The target is a bacterial UPF0033 domain-containing protein.

Target sequence: MPDQRMIDARGAFCPQPLDELVAAISHADIGDVFEVLSSDKGATNDIPTWARKCGHELLGMEEVRGYWSIRVRKSK

Starting binder sequence: QRLRRRRIRRRLKEAIRRYRRYWERMYRRKRDLIRSKGLEEKWDEAWREFEEFFDRVMHEEDDDEESDEHPQEAFEAFKREMTDIFLELIA

Predicted structure:
Amino acid sequence: MPDQRMIDARGAFCPQPLDELVAAISHADIGDVFEVLSSDKGATNDIPTWARKCGHELLGMEEVRGYWSIRVRKSK
Amino acid sequence: QRLRRRRIRRRLKEAIRRYRRYWERMYRRKRDLIRSKGLEEKWDEAWREFEEFFDRVMHEEDDDEESDEHPQEAFEAFKREMTDIFLELIA
Repeated sequence: MPDQRMIDARGAFCPQPLDELVAAISHADIGDVFEVLSSDKGATNDIPTWARKCGHELLGMEEVRGYWSIRVRKSK
Repeated sequence: QRLRRRRIRRRLKEAIRRYRRYWERMYRRKRDLIRSKGLEEKWDEAWREFEEFFDRVMHEEDDDEESDEHPQEAFEAFKREMTDIFLELIA
């Protein structure tokens, strides 16, 4: 079964939220899901851009009480 | 309102210092990759521009009414520029 993992990058500045996702997803299995939390709005551009380019799936993105929750599934 | 403005500028300076330290650490970790991708010159130019901005902001008083009108917007622009280089690096 695919795992779900949370990366809490609130308080960090772009591109750190993406940098952390990249590191984590490189060790994950295909199908694994990551939820990245970021208080820097730039992550809402950077993570989808990178995921699309690398062939990963953007599952959703929500603004939650002053931070963003961005969910990505490893597809390759 | 003067105390509020001083506090906002102090927090901005602190944020900019943390950002600078993060990028210095990232450069050290990824120096070989940056060189291998041919991105050294692009990185150095962007960094030089950021350092000039950094020096301007850090030499202004926290309640200086002559301060740069848009230091927060300039900081966001530099974050965007450096992030674009990072995206190219990990492509």

All structures here are modeled, and every binding outcome is a prediction drawn from them, not a measurement.

In simulations of the complex, the Tyr22Lys + Leu87Gln variant binds far less favorably than the starting design. Tyr22, in the binder's first helix, originally rests against the target's Pro15 and Gln16 and hydrogen-bonds to its Asp19, while Leu87, in the third helix, grazes the target's Leu18, Asp46 and Trp50. The variant cannot be placed reliably on the target, so its contacts are unknown. Losing a ring and a hydrophobic side chain together may be the cause, and neither swap is kept.

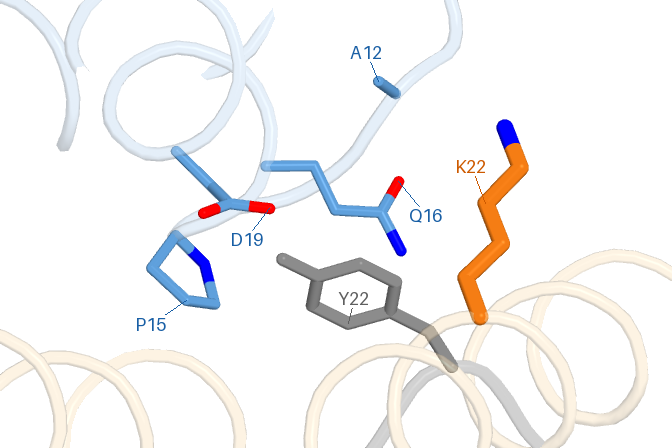
Tyr22Lys near the target's Ala12, Pro15, Gln16 and Asp19, with the old side chain gray, the new one orange and target residues blue. Here and below, any dashes link polar atoms that lie close in one sampled model; some don't hold up in repeat predictions, and the text doesn't count them.

Incorporating Thr83Ser is predicted to boost affinity. In the third helix, threonine sits against the target's Pro15, whereas the smaller serine only brushes Cys14, Pro15 and Asp46. The gain appears one turn along, where the binder's Leu87 now settles onto the target's Asp46, Thr49 and Trp50. Removing a methyl group may let the helix seat more closely. This becomes the best design so far.

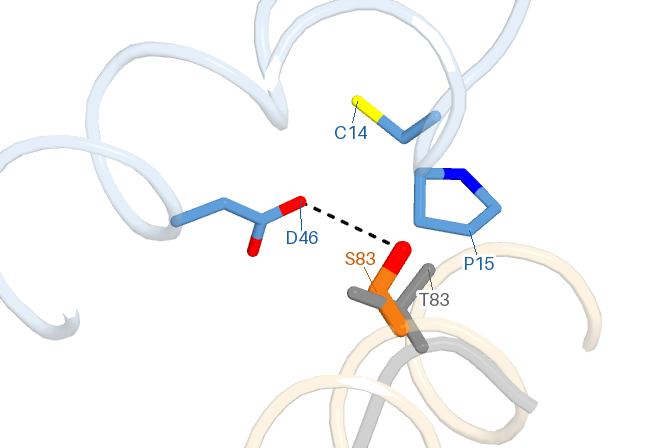
Thr83Ser beside the target's Cys14, Pro15 and Asp46.

The predicted affinity of the Arg18Glu + Arg80Lys variant is lower than that of the best design so far. The binder's Arg18, in the first helix, lies against the target's Phe13, which glutamate hardly reaches. Arg80, in the third helix, forms a salt bridge with the target's Asp46, while lysine holds no lasting contact. Keeping the positive charge does not preserve that bridge, perhaps because arginine reaches farther. Either loss could explain the result, and both arginines stay.

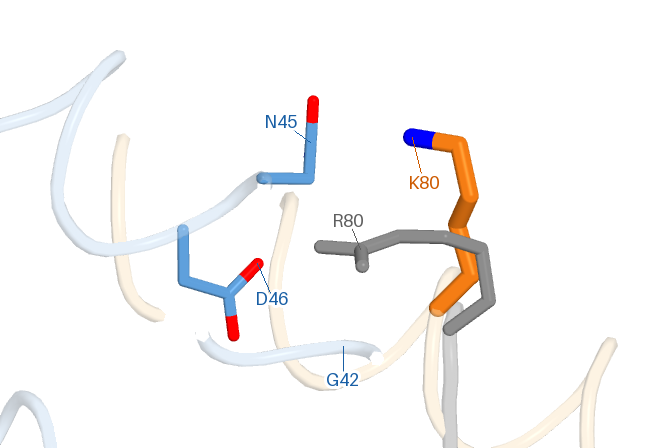
Arg80Lys near the target's Gly42, Asn45 and Asp46.

The Met26Leu + Ile90Thr variant probably binds more strongly than the best design so far, according to the model. In the first helix, Met26 leans on the target's Pro15, and leucine makes only glancing contact with Pro15 and Asp19. Near the end of the third helix, Ile90 gives up packing against the target's Leu18 and Trp50, and Thr90 hydrogen-bonds to Trp50 through its backbone. That bond may outweigh the lost packing, though neither swap can be credited alone. Both are carried forward.

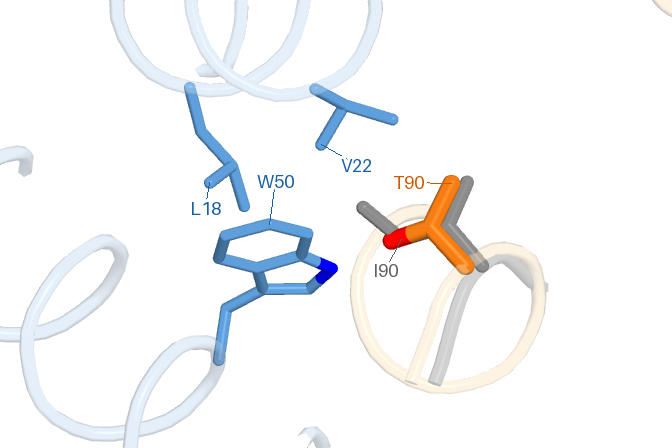
Ile90Thr beside the target's Leu18, Val22 and Trp50.

In the modeled complex, the Lys79Met variant binds less favorably than the best design so far. Lys79, in the third helix, lays its carbon chain against the target's Phe13 and pairs its charged tip with Asp40, both in loops. Methionine keeps the packing but cannot make the salt bridge, and the binder's Arg18 also loses its hold on Phe13. The charge appears to matter, so lysine stays.

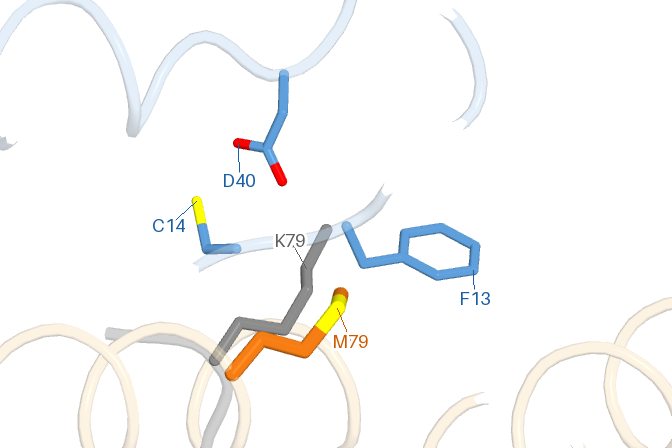
Lys79Met with the target's Phe13, Cys14 and Asp40.

Incorporating Tyr22Phe + Glu41Arg is expected to reduce affinity. Phenylalanine preserves the ring's contact with the target's Pro15 and Gln16 but lacks the hydroxyl that bonds to Asp19. Binder position 41, in the second helix, has no persistent target contact with either charge. The missing hydrogen bond is the likelier cause, although the pair does not establish this. Neither swap is kept.

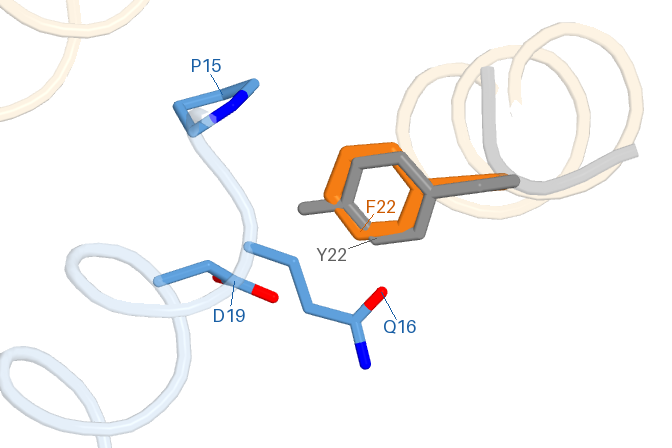
Tyr22Phe against the target's Pro15, Gln16 and Asp19.

With Tyr22Phe alone, the computed affinity is far lower than that of the best design so far. The ring again covers the target's Pro15 and Gln16 without bonding to Asp19. Only a hydroxyl is removed, which points to that hydrogen bond as important, and tyrosine stays. The contacts do not explain why the drop is larger without Glu41Arg.

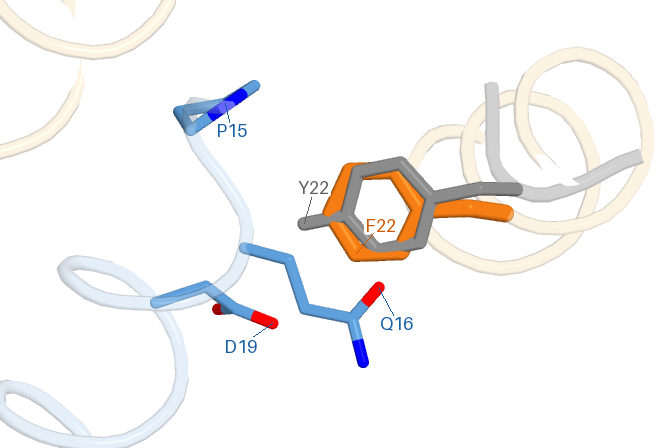
Tyr22Phe with the target's Pro15, Gln16 and Asp19.

The Tyr19Trp + Ala91Gly variant is predicted to bind more strongly than the best design so far. In the first helix, tryptophan keeps tyrosine's packing against the target's Phe13 and adds a hydrogen bond to the Cys14 backbone, something its ring NH is well suited to donate. At the binder's tail, Ala91 rests on the target's Lys53. Glycine scarcely meets that residue, but the backbone of the binder's Leu87 now bonds to it. Either new bond could account for the gain, and both swaps join the best design so far.

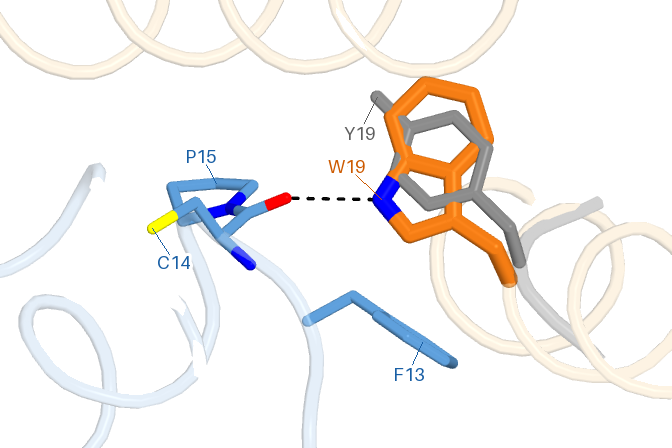
Tyr19Trp beside the target's Phe13, Cys14 and Pro15.

In simulations, the Lys79Ala + Leu87Gln variant binds much less favorably than the best design so far. Alanine loses lysine's contacts with the target's Phe13 and Asp40 and just skims Cys14. Gln87 keeps leucine's Thr49 contact and backbone bond to Lys53, and adds hydrogen bonds to Lys53 and the Asp46 backbone, but no longer covers Leu18 or Trp50. The binder's Thr90 also loses its bond to Trp50. The added polar contacts apparently cannot repay these combined losses, so both swaps are dropped.

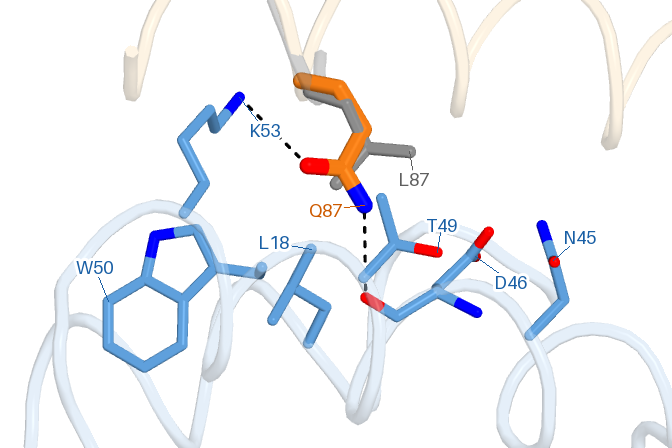
Leu87Gln among the target's Leu18, Asn45, Asp46, Thr49, Trp50 and Lys53.

Incorporating Ala15Phe + Tyr22Ile is predicted to reduce affinity sharply. The binder's Ala15, in the first helix, fits against the target's Phe13, yet the larger phenylalanine makes little contact there. Ile22 meets the target's Phe13 and Gln16, giving up tyrosine's hold on Pro15 and Asp19. The binder's Lys30 gains a salt bridge to Asp19, but its Trp19 loses the Cys14 bond and its Phe75 leaves Phe13. The fit around this target loop seems disturbed, and neither swap is kept.

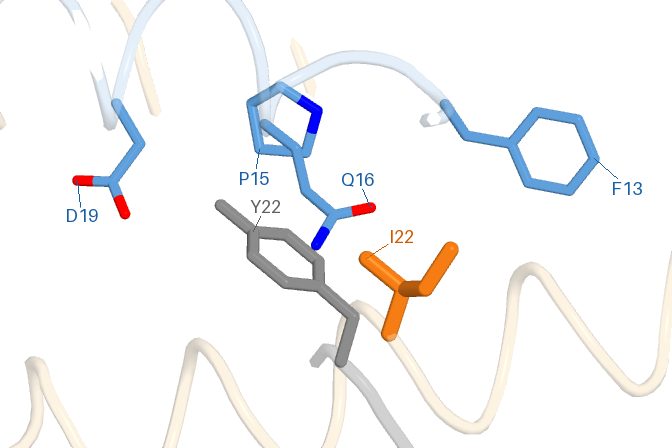
Tyr22Ile near the target's Phe13, Pro15, Gln16 and Asp19.

Made on the design that now carries Trp19 and Gly91, Tyr22Phe gives a lower modeled affinity than the best design so far. The ring contacts the target's Asp19 as well as Pro15 and Gln16, but cannot hydrogen-bond to it. Touching the carboxylate seems a poor substitute for bonding to it, and tyrosine remains.

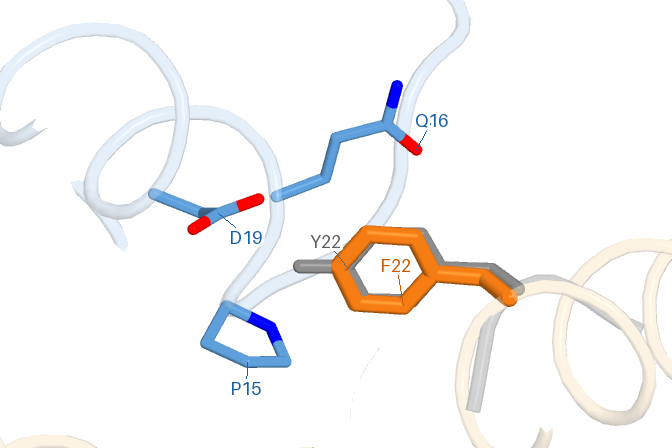
Tyr22Phe alongside the target's Pro15, Gln16 and Asp19.

The Ile8Arg + Phe86Tyr variant probably binds far less strongly in the model than the best design so far. Binder position 8, in the first helix, makes no steady target contact before or after. In the third helix, Tyr86 keeps phenylalanine's packing on the target's Pro15, Leu18 and Asp19 and adds a hydrogen bond to Asp19, while the binder's Phe75 loses contact with Phe13. These changes do not readily explain so large a drop, and an indirect effect of Arg8 remains possible. Both swaps are set aside.

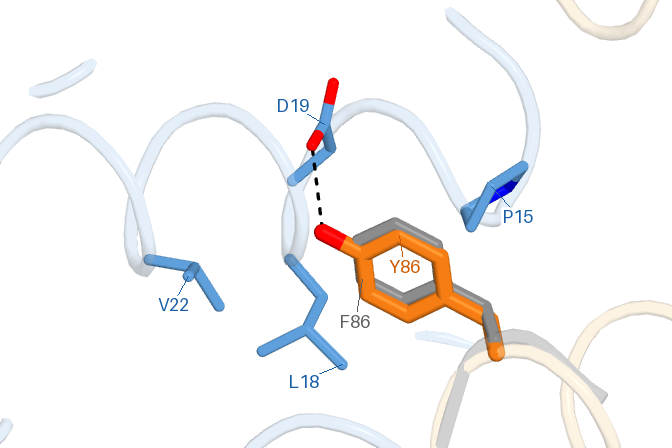
Phe86Tyr beside the target's Pro15, Leu18, Asp19 and Val22.

In the simulated complex, the Trp19Val + Phe86Met variant binds far less favorably than the best design so far. Valine still touches the target's Phe13 but cannot bond to the Cys14 backbone, and methionine meets the same target residues as Phe86. The binder's Phe75 comes away from Phe13. New contacts from its Tyr22 to the target's Asp19, and from its Thr90 to Val22 and Trp50, do not compensate. The lost bond and the loss of broad, rigid rings are both plausible causes, and the aromatic residues stay.

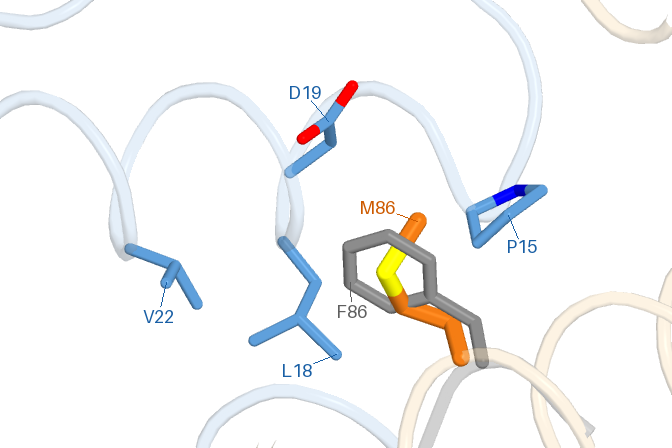
Phe86Met with the target's Pro15, Leu18, Asp19 and Val22.

Incorporating Ala15Gly + Arg80Phe is expected to lower affinity. Without alanine's methyl group, binder position 15 hardly touches the target's Phe13, and glycine also tends to loosen a helix. Phe80 trades arginine's salt bridge with the target's Asp46 for a faint contact with Asn45. Either change could be responsible, and neither is kept.

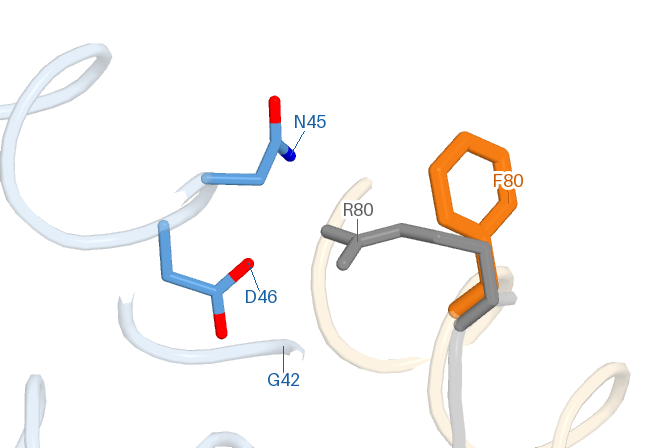
Arg80Phe near the target's Gly42, Asn45 and Asp46.

The predicted affinity of the Phe75Glu + Ser83Gly variant is far lower than that of the best design so far. In the third helix, glutamate gives up most of Phe75's contact with the target's Phe13. Ser83, which by now hydrogen-bonds to the target's Asp46, becomes a glycine that only grazes Cys14, and the binder's Arg80 loses its Asp46 salt bridge too. Weakening both sites probably explains the fall, so both swaps are dropped.

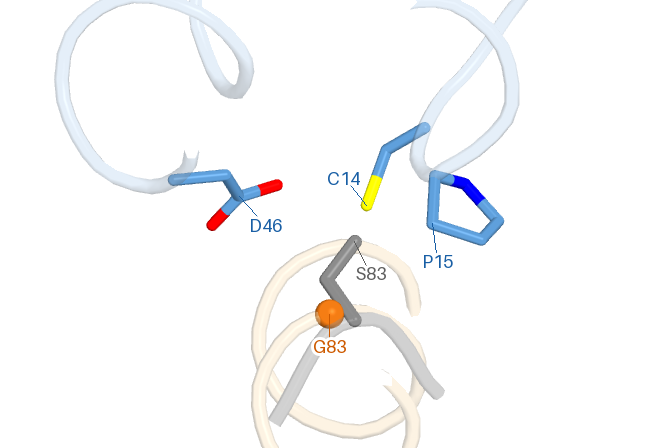
Ser83Gly beside the target's Cys14, Pro15 and Asp46.

Repeated on the best design so far, Lys79Met is predicted to bind much less strongly. Methionine again keeps contact with the target's Phe13 and forfeits the Asp40 salt bridge, and this time the binder's Phe75 loses Phe13. The binder's Glu76 no longer sits near the like-charged Asp40, but any relief is evidently too small. Lysine stays.

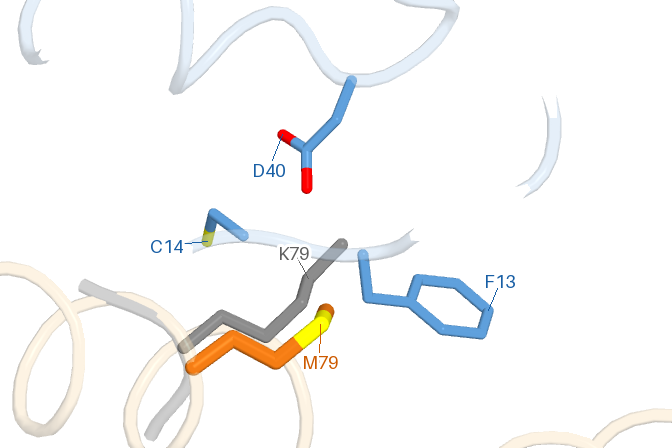
Lys79Met near the target's Phe13, Cys14 and Asp40.

The best design overall carries Tyr19Trp + Met26Leu + Thr83Ser + Ile90Thr + Ala91Gly. It has a confidently modeled interface and is predicted to bind far better than the start.

Final binder sequence: QRLRRRRIRRRLKEAIRRWRRYWERLYRRKRDLIRSKGLEEKWDEAWREFEEFFDRVMHEEDDDEESDEHPQEAFEAFKREMSDIFLELTG

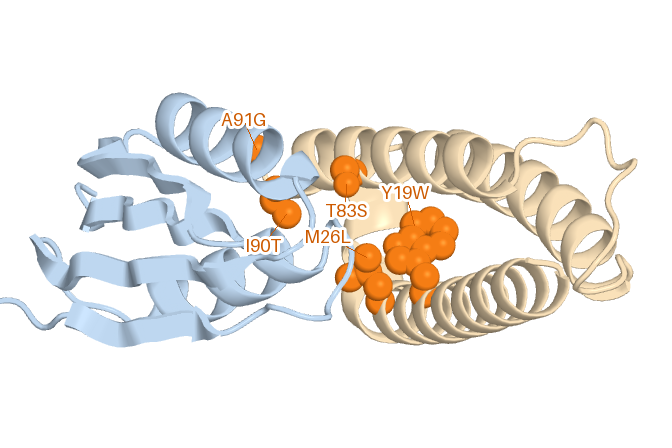
The whole final complex, with the target pale blue, the binder pale orange and side chains that differ from the start as orange spheres.

The predictions favor a binder whose first and third helices enclose the target's Phe13 to Pro15 loop. Around Phe13, the favored design has a small Ala15, the long chains of Arg18 and Lys79, and the rings of Phe75 and Trp19, which also bonds to the Cys14 backbone. The target's acidic residues are best met by specific partners: Tyr22 and Arg29 for Asp19, Lys79 for Asp40, and Arg80 and a small, polar Ser83 for Asp46. Hydrophobic Phe86 and Leu87 cover the target's Leu18 and their respective neighbors, Pro15 and Trp50, while the backbones of Leu87 and Thr90 bond to Lys53 and Trp50.

Single swaps give the firmest guidance: keep the hydroxyl at binder position 22 and the charge at 79, and prefer serine to threonine at 83. Paired swaps argue more tentatively against losing Arg80, resizing Ala15, replacing the rings at 19, 75 and 86, or making position 87 polar. An extra hydrogen bond is no guarantee of better predicted binding, especially when it comes with lost packing.